Reading a Minibinder Interface, One Mutation at a Time

The target is a helix-turn-helix domain-containing protein from Rhodospirillales.

Target sequence: MGFLMSMDESPSHAAANLAKSGRIVGFQINSARQERNLTRRDLGDLLGVSPEQVERYETGEEAVPAGKLYRISELFGLPVTDFFRQPD

Starting binder, a minibinder of 81 residues: MVSSDEIGDELLEMLAEEKDEEAKKWIIGMFEYIHKNPRDYDFSDIIDIFSELGYKPDEPNGKRILKKLKEFMDEVEKENQ

In silico complex, binder last:
Amino acid sequence: MGFLMSMDESPSHAAANLAKSGRIVGFQINSARQERNLTRRDLGDLLGVSPEQVERYETGEEAVPAGKLYRISELFGLPVTDFFRQPD
Amino acid sequence: MVSSDEIGDELLEMLAEEKDEEAKKWIIGMFEYIHKNPRDYDFSDIIDIFSELGYKPDEPNGKRILKKLKEFMDEVEKENQ
């Protein structure tokens, strides 16, 4: 993680921004899922992934692919921008 | 040509780095369009979509977004040779 965060023309700033956004997106997925009383297994079934994969998305350990995020936005009836909203 | 999934991943990366609110709106509009209409796109299609959505390709934000997408799509197409 830190090794890829070099500052010199490297993607270190971009990588840090992507990691931060992954945690923000994951947080918002988790929040919206829980608000709808869905388990990670429930969401996994809707997305075609395991509940462990849902957990990795929600923690930011793994980036949500664009198509899956669009699908989540459709399932939840939320604009994709809601998943980038900074948590309080 | 580049798939909607590949373009979508790039658009999300661009969105994550973007600070300008108008630029964010344009990136989001492109993202929603290509996932609502999944297919392979070439760069001329991207220009057409940008214009169809009412975005200004000759303004600094438009030039920057289109330049990033052009570079990305050229790189992907090179890999598909």

Every structure and every verdict on binding below comes from computation; nothing here has been tested in the laboratory.

Step 1. What happens when D5V+L15P+I28L goes into the starting design, the first parent? Asp5 and Leu15 sit on the binder's helix 1, Ile28 on helix 2. Asp5 lightly brushes the target's Ala66 and Gly67, Leu15 rests against its Phe84, and Ile28 against its Thr81. Prediction: the trio is expected to hurt badly, and the parent stays. The model finds no dependable placement for the variant, so its new contacts can't be read. Proline tends to disrupt helices, which makes L15P a reasonable suspect, but three mutations arrived together and none can be singled out.

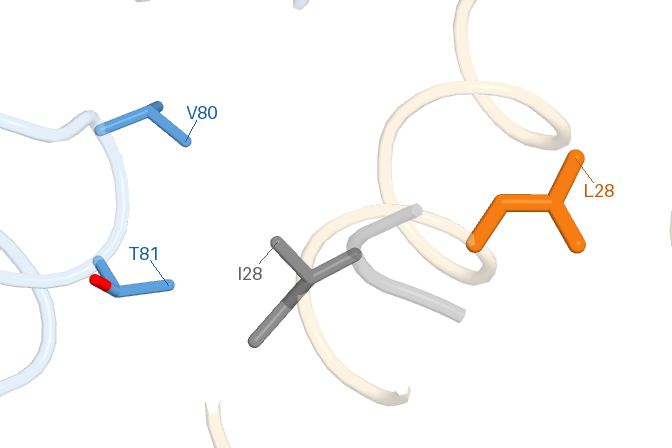
Close-up of I28L near the target's Val80 and Thr81, with the old side chain gray, the new one orange and the target's residues blue. These views use one predicted model apiece and draw its polar contacts as dashes; the description keeps to bonds found in a majority of the models.

Step 2. How does the binder respond to F31Y? Phe31, on helix 2, lies against the target's Ala66, Tyr70 and Val80. The mutation keeps the aromatic ring and adds a hydroxyl group. Prediction: F31Y is predicted to be strongly harmful, and the parent is unchanged. No reliable pose emerges. A likely reason is that the added polar group suits this largely nonpolar contact poorly.

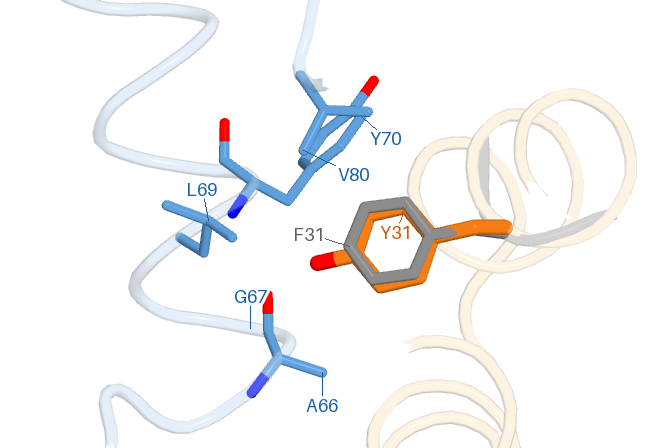
Close-up of F31Y, laid onto the earlier design's pose, near the target's Ala66, Tyr70 and Val80.

Step 3. Can a smaller side chain serve at position 15, as in L15A? Leu15 makes nonpolar contact with the target's Phe84. Prediction: this single mutation is predicted to be harmful, though less so than the two before it, and the parent stays. The variant's pose is too uncertain to show what Ala15 touches. Alanine is nonpolar too but much smaller, so lost contact area is the probable cause.

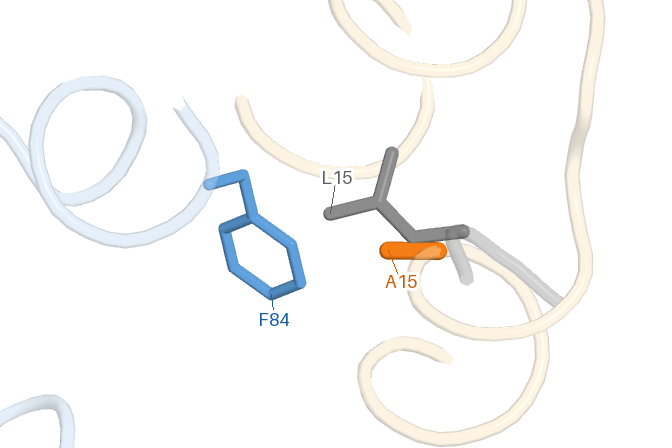
Close-up of L15A beside the target's Phe84.

Step 4. What does L12F+E17F+K36M do? Leu12, on helix 1, nestles among the target's Ala66, Leu69 and Phe84. Glu17, further along that helix, grazes the target's Ala14, and Lys36, on helix 2, grazes its Tyr70. Prediction: together they are expected to hurt a great deal, so the parent carries on as before. Once again the model offers no trustworthy arrangement. Phenylalanine is bulkier than leucine and may crowd position 12, but this step can't separate that from the loss of two charged residues.

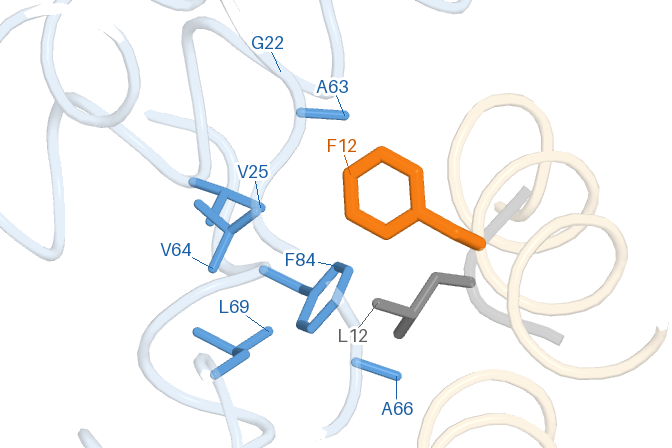
Close-up of L12F among target residues including Ala66, Leu69 and Phe84.

Step 5. What if the histidine on helix 2 becomes methionine, H35M? His35 sits against the target's Ala66 and Tyr70. Prediction: H35M is predicted to be helpful, and the design carrying it becomes the parent. Met35 meets the same two residues. Since the partners don't change, the gain may come from swapping a polar ring for a flexible, nonpolar chain beside alanine and tyrosine.

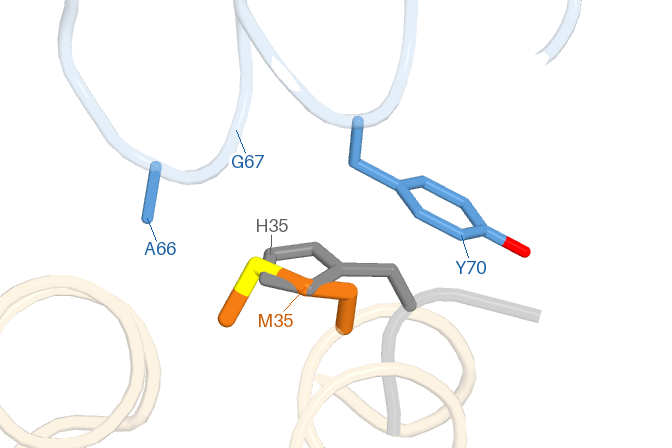
Close-up of H35M near the target's Ala66, Gly67 and Tyr70.

Step 6. How does the new parent take L12Y+E32F+E75I? Leu12 still touches the target's Ala66, Leu69 and Phe84. Glu32, on helix 2, skims Tyr70, while Glu75, on helix 4, lies against Met5 in a target loop. Prediction: the combination is predicted to be severely harmful and is dropped. Its pose can't be trusted, so the contacts explain little. Tyrosine is larger and more polar than leucine, a plausible problem at position 12, yet the two lost glutamates could matter as well.

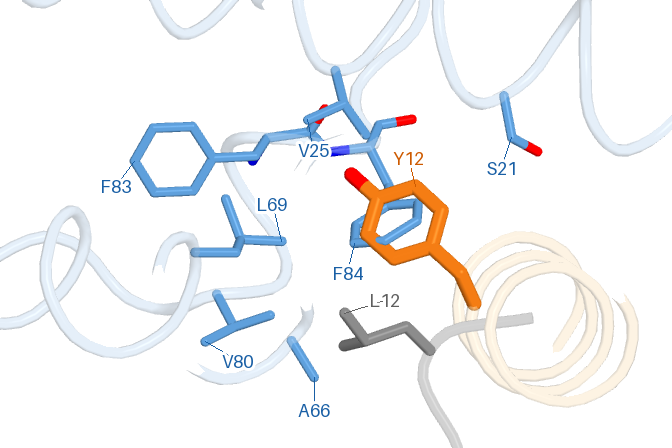
Close-up of L12Y, laid onto the earlier design's pose, near target residues including Ala66, Leu69 and Phe84.

Step 7. Does position 15 accept a charge, as in L15E? In this parent, Leu15 touches the target's Thr81 and Phe84. Prediction: L15E is expected to hurt severely, and the parent remains. No firm pose is found. The natural inference is that a negative charge is a poor partner for the phenylalanine that leucine was covering.

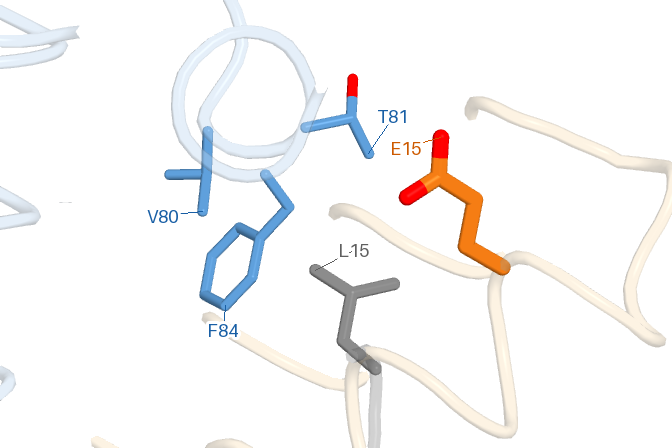
Close-up of L15E, laid onto the earlier design's pose, near the target's Val80, Thr81 and Phe84.

Step 8. What does L12W do on its own? It replaces the leucine that meets the target's Ala66, Leu69 and Phe84 with the largest natural side chain. Prediction: a strongly harmful change, by the model's reckoning, so Leu12 is kept. The variant has no dependable pose. Here the mutation stands alone, and excess bulk is the likeliest explanation.

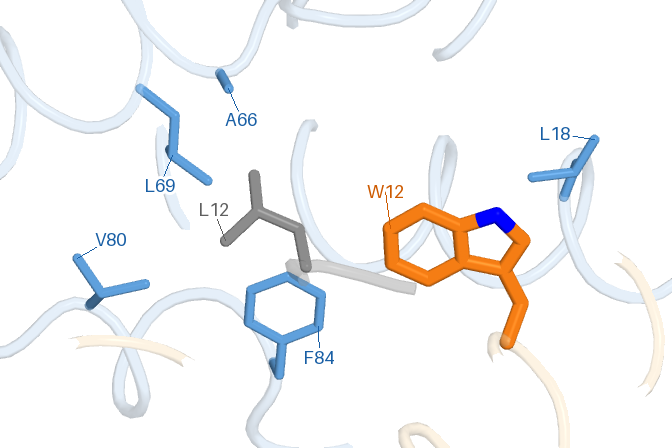
Close-up of L12W, laid onto the earlier design's pose, near target residues including Ala66, Leu69 and Phe84.

Step 9. What if Glu17 is trimmed to alanine, E17A? On helix 1 of the binder, Glu17 only grazes the target's Asn17. Prediction: E17A is predicted to be helpful, and it joins H35M in the parent. Ala17 has no lasting contact with the target. The contacts therefore don't account for the gain; they show only that little was lost.

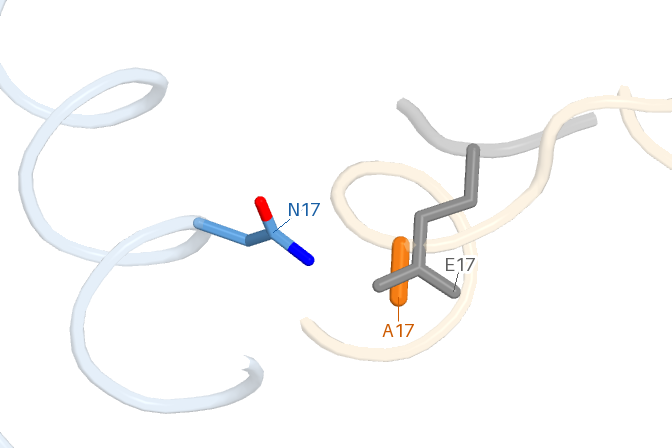
Close-up of E17A near the target's Asn17.

Step 10. Can a nonpolar residue replace the glutamate at position 13, as in E13V? Glu13, on helix 1, leans on the target's Leu18. Prediction: E13V is expected to hurt, and the parent keeps its glutamate. Val13 holds no steady contact and the binder shifts on the target. Valine is shorter as well as uncharged, so reach may be part of what is missing.

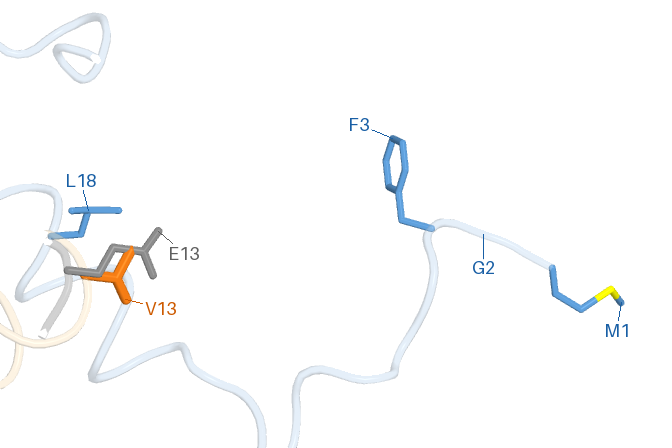
Close-up of E13V near the target's Met1, Gly2, Phe3 and Leu18.

Step 11. What follows from F72H on helix 4? Phe72 has no steady contact with the target. Prediction: F72H is predicted to be harmless, neither gaining nor losing noticeably, and it is not carried forward. His72 makes no steady contact either. Elsewhere, Asp5 gains a hydrogen bond to the backbone of the target's Gly67 and Leu15 gains contact with Thr81, but these additions bring no predicted improvement.

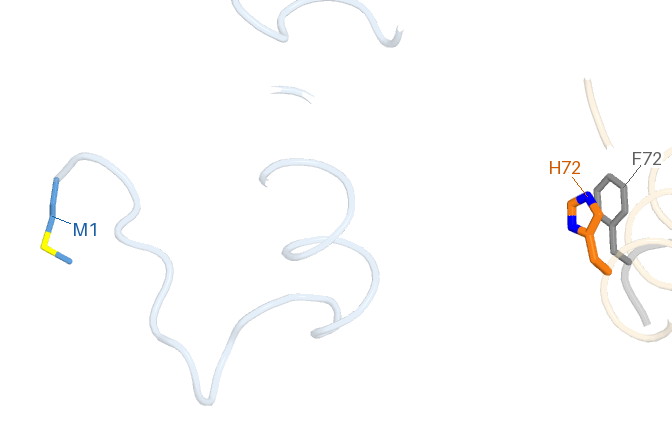
Close-up of F72H, with the target's Met1 drawn.

Step 12. Would a large aromatic at position 36 make more of the target's Tyr70, as in K36W? Lys36, on helix 2, just reaches that tyrosine. Prediction: K36W is predicted to be strongly harmful, and Lys36 stays. Trp36 does press more fully against Tyr70, so the local contact grows while the forecast worsens. The contacts don't explain this; the lost positive charge is one possibility.

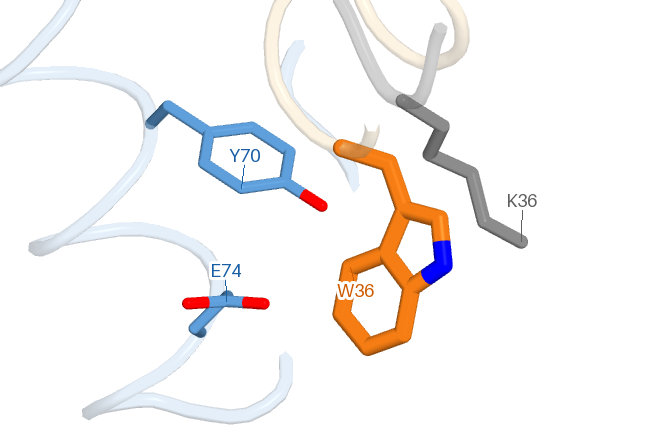
Close-up of K36W near the target's Tyr70 and Glu74.

Step 13. Can leucine stand in for the aromatic at position 31, as in F31L? Phe31 rests on the target's Ala66, Tyr70 and Val80. Prediction: F31L is expected to be very damaging, and the parent is retained. Leu31 keeps only faint contact with Ala66 and Val80, loses Tyr70, and the binder moves. Leucine is nonpolar but has no ring, which suggests that the aromatic shape matters here.

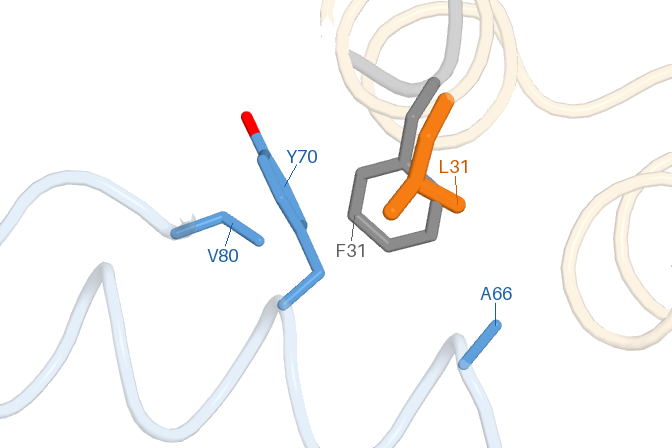
Close-up of F31L near the target's Ala66, Tyr70 and Val80.

Step 14. How does E10K+I28A+Y55F fare? Glu10, on helix 1, and Tyr55, in a loop, have no steady contact with the target, whereas Ile28, on helix 2, lies against its Val80 and Thr81. Prediction: the set is predicted to be very helpful, and all three mutations enter the parent alongside H35M and E17A. Lys10 now grazes the target's Met7, Ala28 keeps only a slight touch on Val80 and Thr81, and Phe55 still has no steady contact. Leu15 also gains contact with Thr81. These modest changes don't explain so large a gain, nor show which mutation drives it.

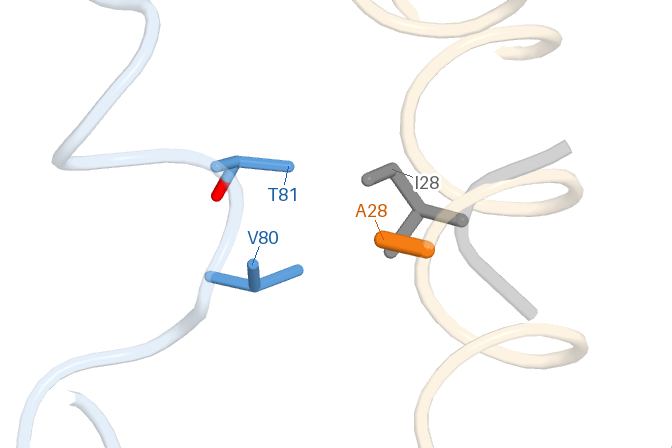
Close-up of I28A near the target's Val80 and Thr81.

Step 15. What happens to this parent with D9K+E13K+K24F? Asp9 hydrogen-bonds to the backbone of the target's Ala66. Glu13 now touches Phe3 and Met5 and hydrogen-bonds to the backbone of Leu4 and Met5, while Lys24, on helix 2, grazes Thr81. Prediction: the trio is expected to hurt severely, and the parent stands. Lys9 only skims Ala66, and Lys13 has no steady contact. Phe24 gains Thr81 and Phe84, and Glu32 gains contact and a backbone hydrogen bond at Val80, but the binder shifts, Leu15 loses Thr81 and Ala16 loses Phe84. Reversing two charges probably costs the hydrogen bonds, although K24F may share the blame.

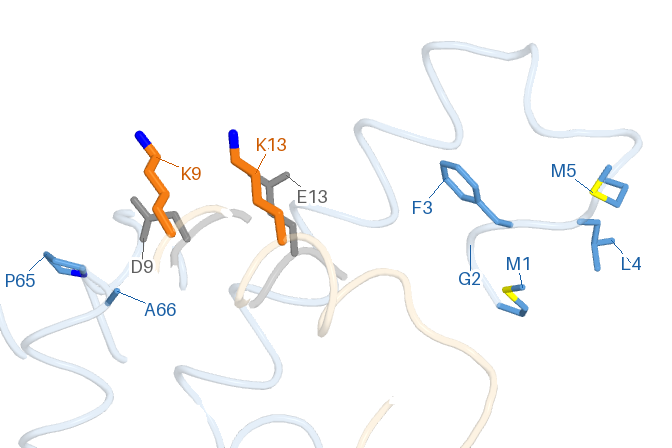
Close-up of D9K and E13K near target residues including Phe3, Leu4, Met5 and Ala66.

Step 16. And D9H+F31V+K36F? Asp9 holds its hydrogen bond to the backbone of the target's Ala66, Phe31 covers Ala66, Tyr70 and Val80, and Lys36 lightly meets Tyr70. Prediction: the combination is predicted to be strongly harmful, so the parent is left as it was. With no reliable pose, the new contacts are unknown. Valine is smaller than phenylalanine and lacks its ring, a likely weakness, but the other two mutations may contribute.

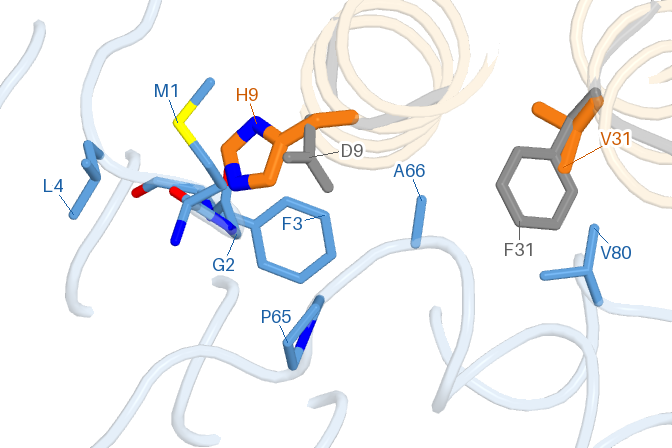
Close-up of D9H and F31V, laid onto the earlier design's pose, near target residues including Phe3, Ala66 and Val80.

The best design overall is the parent from step 14, carrying E10K, E17A, I28A, H35M and Y55F. It is predicted to be far better than the starting design, with a confidently modelled interface.

Final binder: MVSSDEIGDKLLEMLAAEKDEEAKKWIAGMFEYIMKNPRDYDFSDIIDIFSELGFKPDEPNGKRILKKLKEFMDEVEKENQ

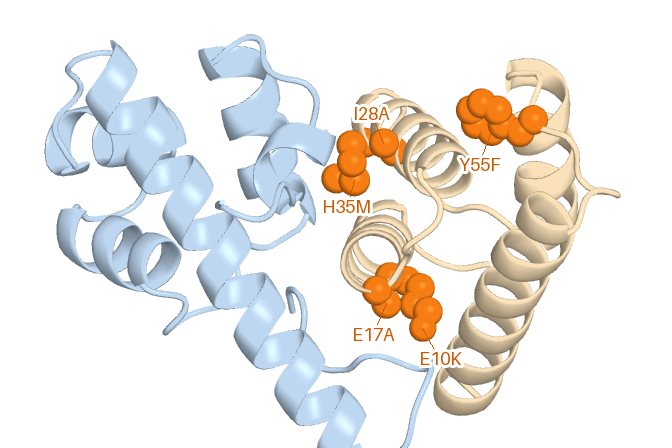
The whole final complex, with the target pale blue, the binder pale orange and the side chains that differ from the start shown as orange spheres.

What this target wants from a binder

The predictions favor a nonpolar strip on helices 1 and 2, set against the target's Ala66, Leu69, Tyr70, Val80, Thr81 and Phe84. Position 12 favors leucine: tryptophan alone is predicted to be strongly harmful, and phenylalanine and tyrosine fail in combinations. Position 15 also favors leucine, since alanine is too small and glutamate is charged. Position 31 favors phenylalanine, because neither tyrosine nor leucine replaces it. Position 35 favors methionine over histidine.

Beside that strip, the predictions favor acids on helix 1. Glu13 reaches the target's loop at Phe3 to Met5, and valine there is expected to hurt. Asp9 bonds to the backbone at Ala66, though its replacements were tried only in combinations. Lys36 is best kept, as tryptophan hurts despite touching Tyr70 more. At position 17, alanine is favored over glutamate. Lysine at 10, alanine at 28 and phenylalanine at 55 are favored only as a set.

What to avoid, on these predictions, is extra bulk at position 12, charge at 15, and the loss of the plain aromatic ring at 31. More contact at one residue does not guarantee a better predicted binder.